Mutational analysis of a minibinder against an SRPBCC family protein

The target is an SRPBCC family protein from Actinomycetota.

Target sequence: MPRFEDSAVSNAQVEEVWKLLYDPARFPEWWAGIETVEPEPGDEGHAARFTYYPSGYPDYPMPQLLETSRDNRRVVVSCLVSDLHFRWLLEPLASGDTRIRVEVDIPPEEAHRLATQKTVIRQSLAQLAALAAEAASDSGA

Starting binder sequence: GNRREYLEELLRLMEAGDERALELFLIAAIYLSIVRGEKEGLPPEEANEFREFLLERARALHRRGRFRSAEEIDRTLRRFVREAYEEWRRERQ

All structures and binding effects described here come from computation, not measurement.

Trial 1. R3L and Y6I alter the binder's first helix, where Arg3 lies against target Val81 and Ser82, its backbone hydrogen-bonded to Asp83, and Tyr6 covers target Leu80 and Val81. The model suggests that the pair leaves affinity far lower than before. No reliable binding arrangement emerges, so contacts cannot show which mutation is responsible. The starting design remains the current lead.

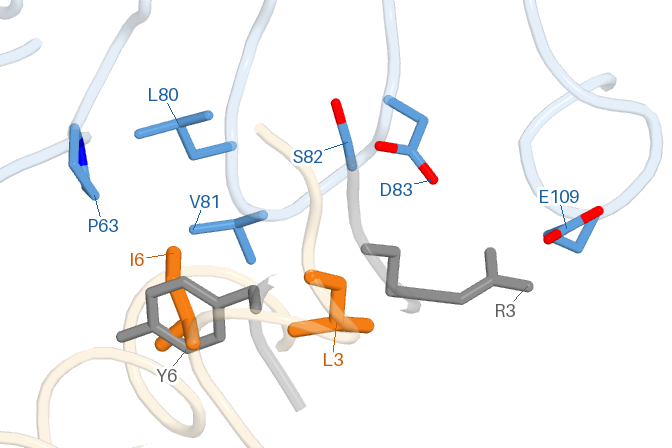
R3L and Y6I near target Leu80, Val81, Ser82 and Asp83, with old side chains gray, new ones orange and target residues blue. The close-ups each come from a single predicted structure, whose polar contacts are dashed; the text counts only contacts that most of the models share.

Trial 2. R51N replaces a helix 3 arginine that forms a salt bridge with target Asp59 and touches Tyr60. Relative to the current lead, the variant is predicted to bind better, and it is carried forward. Asn51 keeps only the Tyr60 contact, but binder Glu52 and Leu55 now reach that tyrosine too, and Ile34 trades target Met62 for Tyr57. A closer fit around this target loop may outweigh the lost charge pair.

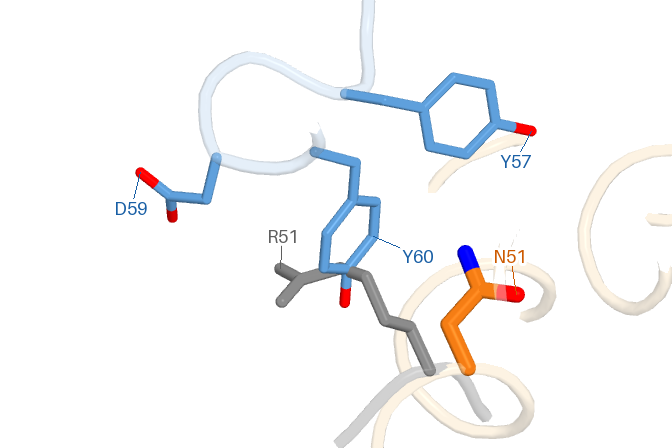
R51N beside target Tyr57, Asp59 and Tyr60.

Trial 3. E38D shortens the helix 2 glutamate paired with target Arg113, while A47M enlarges a helix 3 alanine resting on target Tyr57. The variant's affinity is estimated to be lower than that of the current lead. Asp38 keeps the salt bridge and Met47 adds contact with target Tyr60, but hydrogen bonds from binder Tyr31 and Glu52 to target Arg113 and Tyr60, respectively, disappear. Either mutation could be unsettling its neighbors.

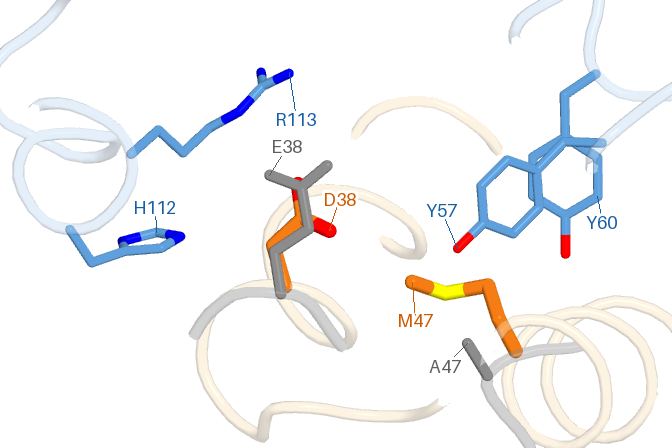
E38D and A47M with target Tyr57, Tyr60, His112 and Arg113.

Trial 4. K39H changes the helix 2 lysine that lies against target His112. Modelling suggests that it lowers affinity. His39 still touches His112, while binder Ile34 and Asn48 lose target Tyr57 and other contacts form nearby. These mixed shifts offer no clear explanation.

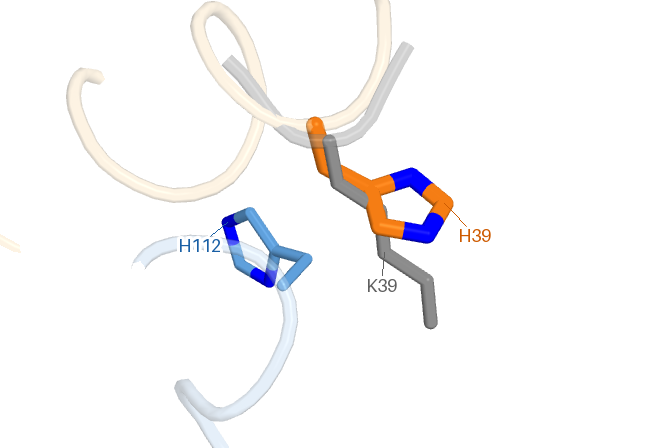
K39H next to target His112.

Trial 5. Y31F and R78L are introduced together. In helix 2, Tyr31 sits among target Met62, Cys79, Val81, Ser82 and Glu110 and hydrogen-bonds to Ser82, Glu110 and Arg113; in helix 4, Arg78 pairs with target Glu109. Relative to the current lead, weaker binding is expected. Phe31 loses those hydrogen bonds along with Met62 and Cys79, and Leu78 makes no lasting contact. The missing hydroxyl is a plausible cause, though this trial does not separate the mutations.

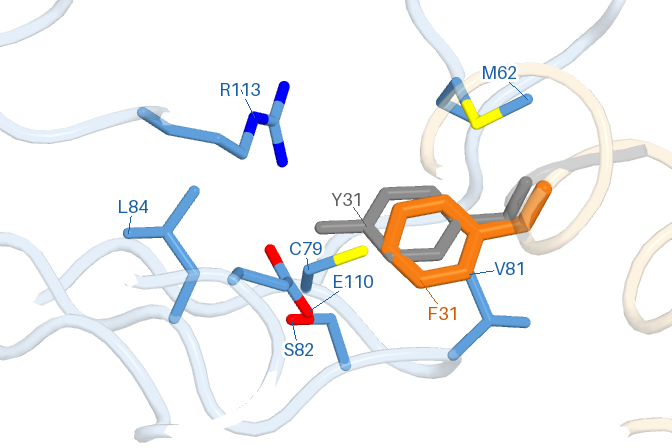
Y31F among target Met62, Cys79, Val81, Ser82, Glu110 and Arg113.

Trial 6. Y31M alone replaces the same tyrosine, with its mix of nonpolar contacts and hydrogen bonds. The variant's estimated affinity falls below that of the current lead. Met31 retains target Met62, Val81 and Ser82 but forms no hydrogen bonds, suggesting that hydrophobic bulk is not enough for this partly polar site.

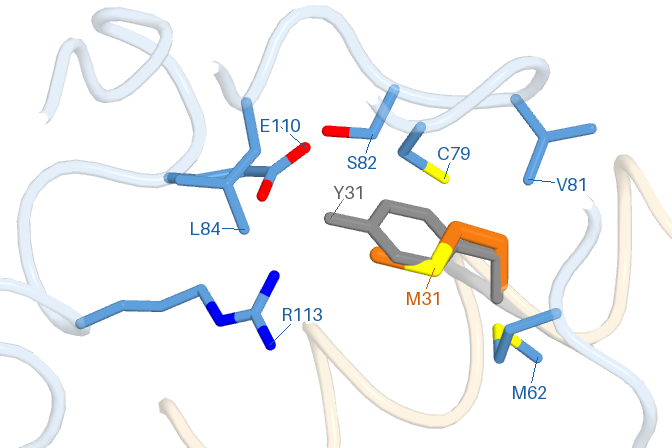
Y31M among target Met62, Val81, Ser82, Glu110 and Arg113.

Trial 7. K39Y puts a large aromatic side chain in place of the lysine beside target His112. The model indicates that affinity is far lower than before. Tyr39 contacts target Tyr60 instead, and binder Glu38 and Asn48 lose their bonds to target Arg113 and Gly56, respectively. The switch of partners suggests that the binder has shifted on the target.

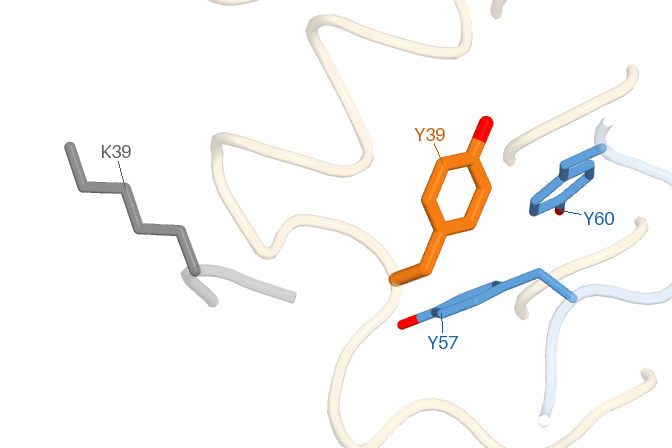
K39Y near target Tyr57 and Tyr60, with the old binder superimposed on the new pose.

Trial 8. I34F and R36Y both fall in helix 2, where Ile34 touches target Tyr57 and Tyr60 and Arg36 has no consistent target partner. The variant is predicted to bind far better than the current lead and takes its place. Phe34 contacts both tyrosines plus target Met62, and binder Ile30 and Pro44 gain contacts with the same loop. Tyr36 finds no stable partner. Fuller aromatic packing is a plausible explanation, but neither mutation is tested alone.

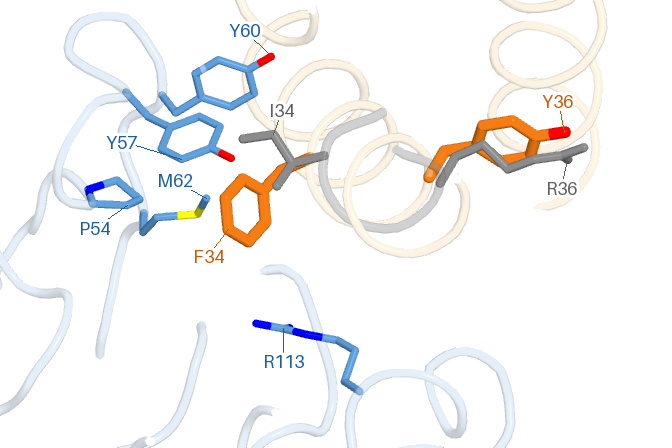
I34F and R36Y with target Pro54, Tyr57, Tyr60 and Met62.

Trial 9. A47V adds a branched side chain where Ala47 meets target Tyr57 and makes a backbone hydrogen bond to Tyr60. Affinity is estimated to be lower than that of the current lead. Val47 keeps Tyr57 but loses the hydrogen bond. Together with the earlier A47M variant, this hints that a small residue fits best here.

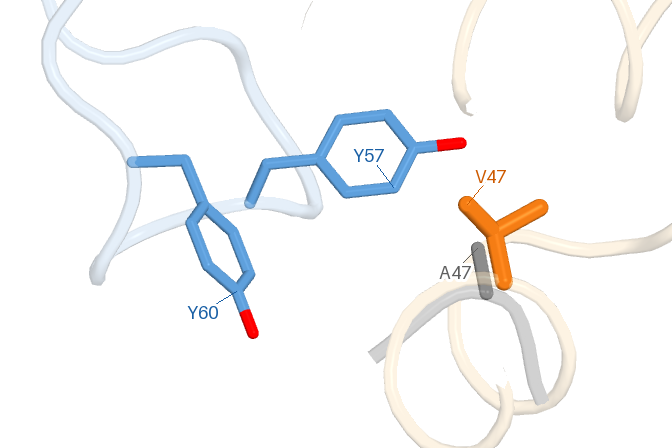
A47V beside target Tyr57 and Tyr60.

Trial 10. Y31W enlarges the residue bonded to target Ser82, Glu110 and Arg113, and F50Y alters a helix 3 position without regular target contact. Relative to the current lead, the pair is expected to bind worse. Trp31 keeps most of the packing but loses target Cys79 and hydrogen-bonds only to Glu110, while Tyr50 stays unengaged. The indole probably cannot reproduce tyrosine's bonding geometry, although F50Y may also contribute.

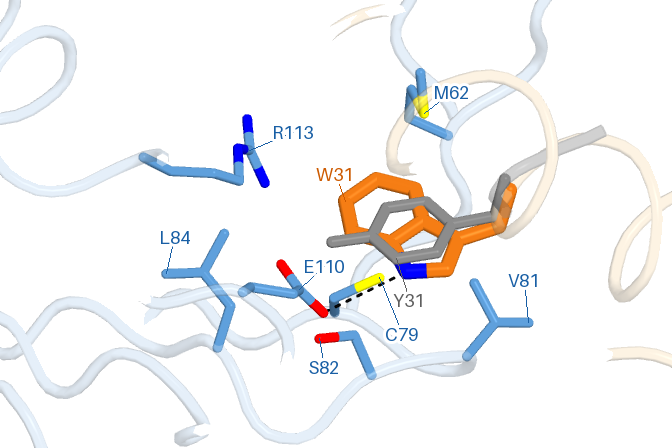
Y31W among target Met62, Cys79, Val81, Ser82 and Glu110.

Trial 11. Y31W, replacing the same hydrogen-bonded tyrosine, is now paired with N48F, at a helix 3 asparagine that bonds to the backbone of target Gly56. The model suggests that this leaves affinity far lower. Trp31 makes no hydrogen bonds to the target, and Phe48 only grazes target Asp59 and Tyr60. Losing polar anchors at two sites may explain the size of the drop.

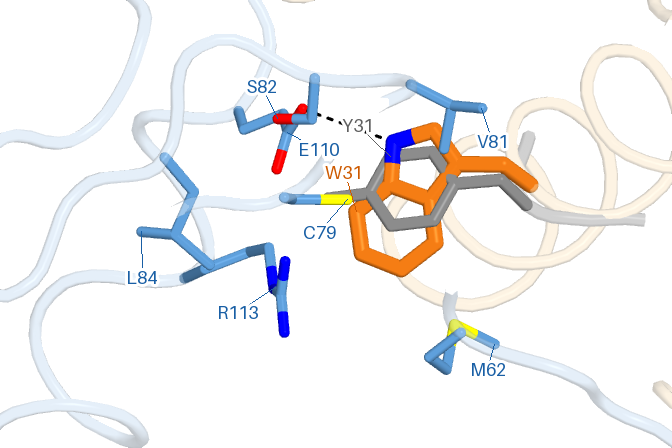
Y31W with target Met62, Val81, Ser82 and Arg113.

Trial 12. R78F replaces the helix 4 arginine that touches target Glu109 and forms a salt bridge with it. The variant is predicted to bind about as well as the current lead, which is retained. Phe78 has no persistent target contact, so the salt bridge appears to add little. This points to Y31F as the likelier cause of the loss in trial 5.

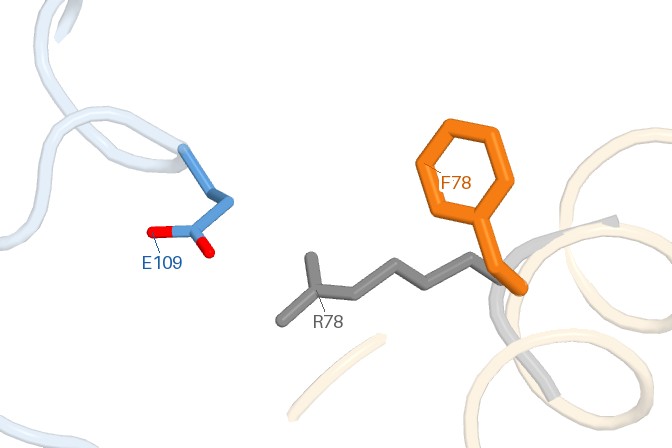
R78F near target Glu109.

Trial 13. Y6D places a short acidic residue where Tyr6 covers target Leu80 and Val81. Its affinity is estimated to be below that of the current lead. Asp6 touches Val81 and bonds to its backbone but gives up Leu80, and binder Asn2 loses target Cys79, Leu80 and Asp83. New bonds from binder Gly1 apparently do not compensate, and this nonpolar patch probably suits a ring better than a charge.

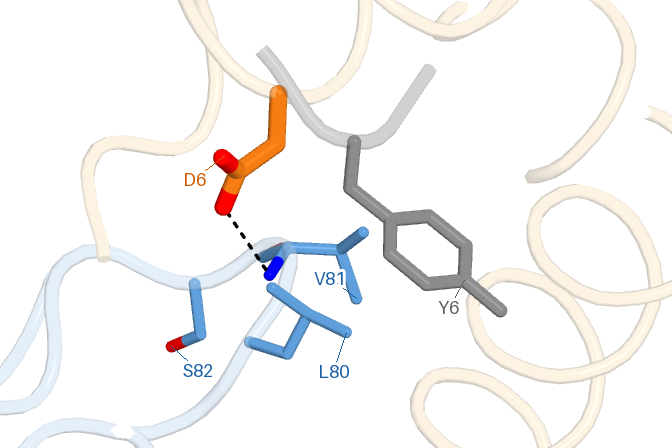
Y6D beside target Leu80, Val81 and Ser82.

Trial 14. E38Y replaces the glutamate that lies along target Arg113 and pairs with its charge. According to the model, affinity decreases. Tyr38 contacts target His112 and Arg113 and hydrogen-bonds to Thr116, but the salt bridge is gone, and binder Tyr31 loses target Met62, Cys79 and its bond to Ser82. These losses seem to outweigh the new contacts.

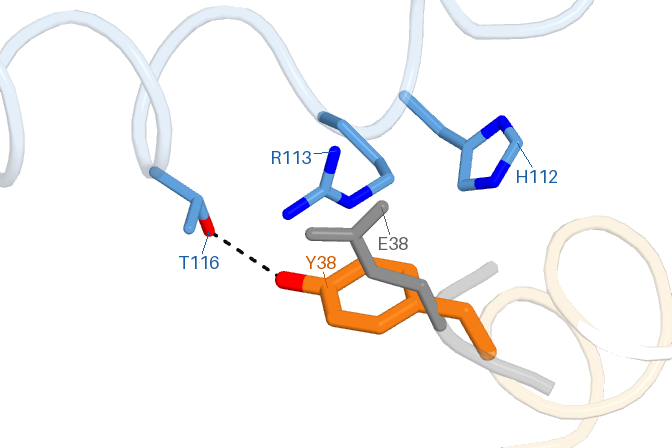
E38Y with target His112, Arg113 and Thr116.

Trial 15. N51Y changes the helix 3 asparagine whose only target partner is Tyr60. Relative to the current lead, it is predicted to bind better, and the mutation is kept. Tyr51 lies against target Asp59 and Tyr60 and hydrogen-bonds to the Asp59 backbone. The gain likely comes from covering more of the loop without costing contacts elsewhere.

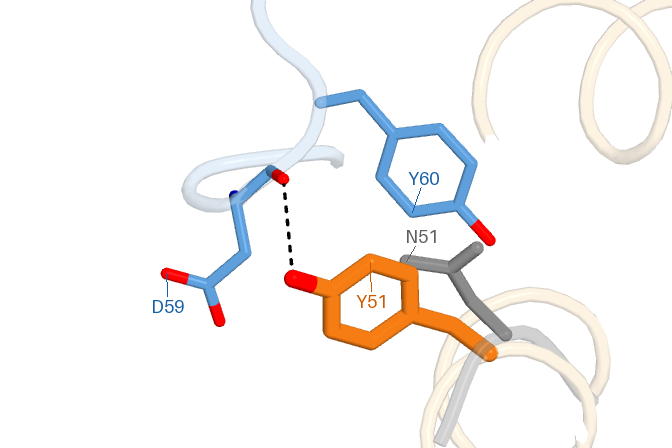
N51Y beside target Asp59 and Tyr60.

Trial 16. F34L substitutes an aliphatic side chain for the ring that now touches target Pro54, Tyr57, Tyr60 and Met62. The variant's affinity is estimated to be lower than that of the current lead. Leu34 keeps the other partners but no longer reaches Pro54, supporting a role for the ring's size and flat shape.

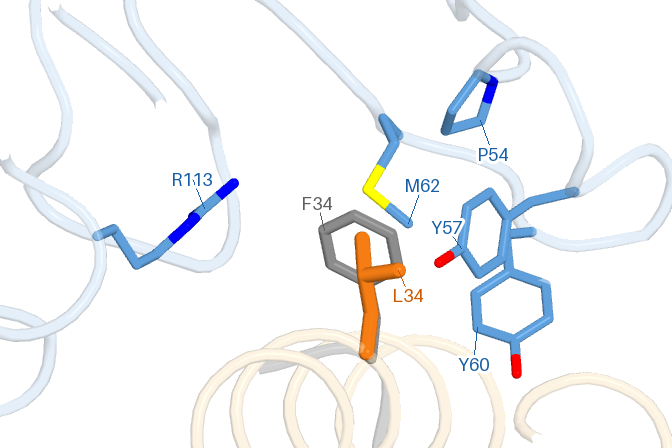
F34L among target Pro54, Tyr57, Tyr60 and Met62.

The best design overall comes from trial 15 and carries I34F, R36Y and, by way of asparagine, R51Y. It is predicted to bind far better than the starting design, with a confidently modelled interface.

Final binder sequence: GNRREYLEELLRLMEAGDERALELFLIAAIYLSFVYGEKEGLPPEEANEFYEFLLERARALHRRGRFRSAEEIDRTLRRFVREAYEEWRRERQ

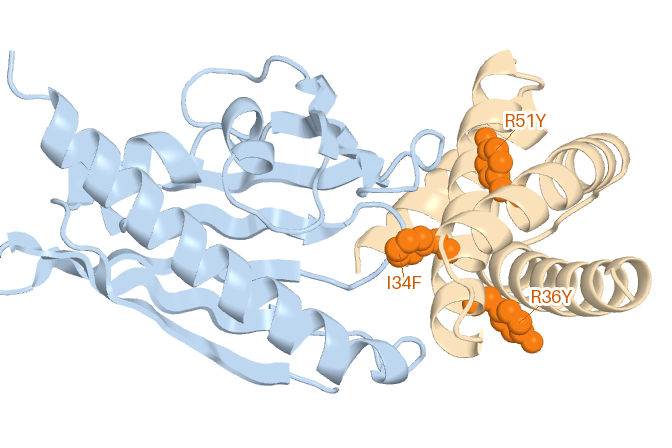
The final complex, with the target pale blue, the binder pale orange and side chains that differ from the start as orange spheres.

The predictions favor aromatic residues against the target stretch from Pro54 to Met62: phenylalanine at binder position 34 for broad packing, and tyrosine at 51 for packing plus a bond to the target backbone. They also favor binder Tyr31, whose ring fills a partly nonpolar site while it hydrogen-bonds to target Ser82, Glu110 and Arg113. Every variant replacing it is predicted to bind worse. Around these positions, the preferred binder residues are Tyr6 over target Leu80 and Val81, Glu38 opposite target Arg113, Lys39 beside target His112, and a small Ala47. Binder Asn48 may matter too, though it is changed only in a pair.

The predictions disfavor rings at binder positions 38 and 39, added bulk at 47 and a short acid at 6. Salt bridges to target Asp59 and Glu109 appear dispensable, and a new contact seems to offer little when it comes at the expense of Tyr31's hydrogen bonds.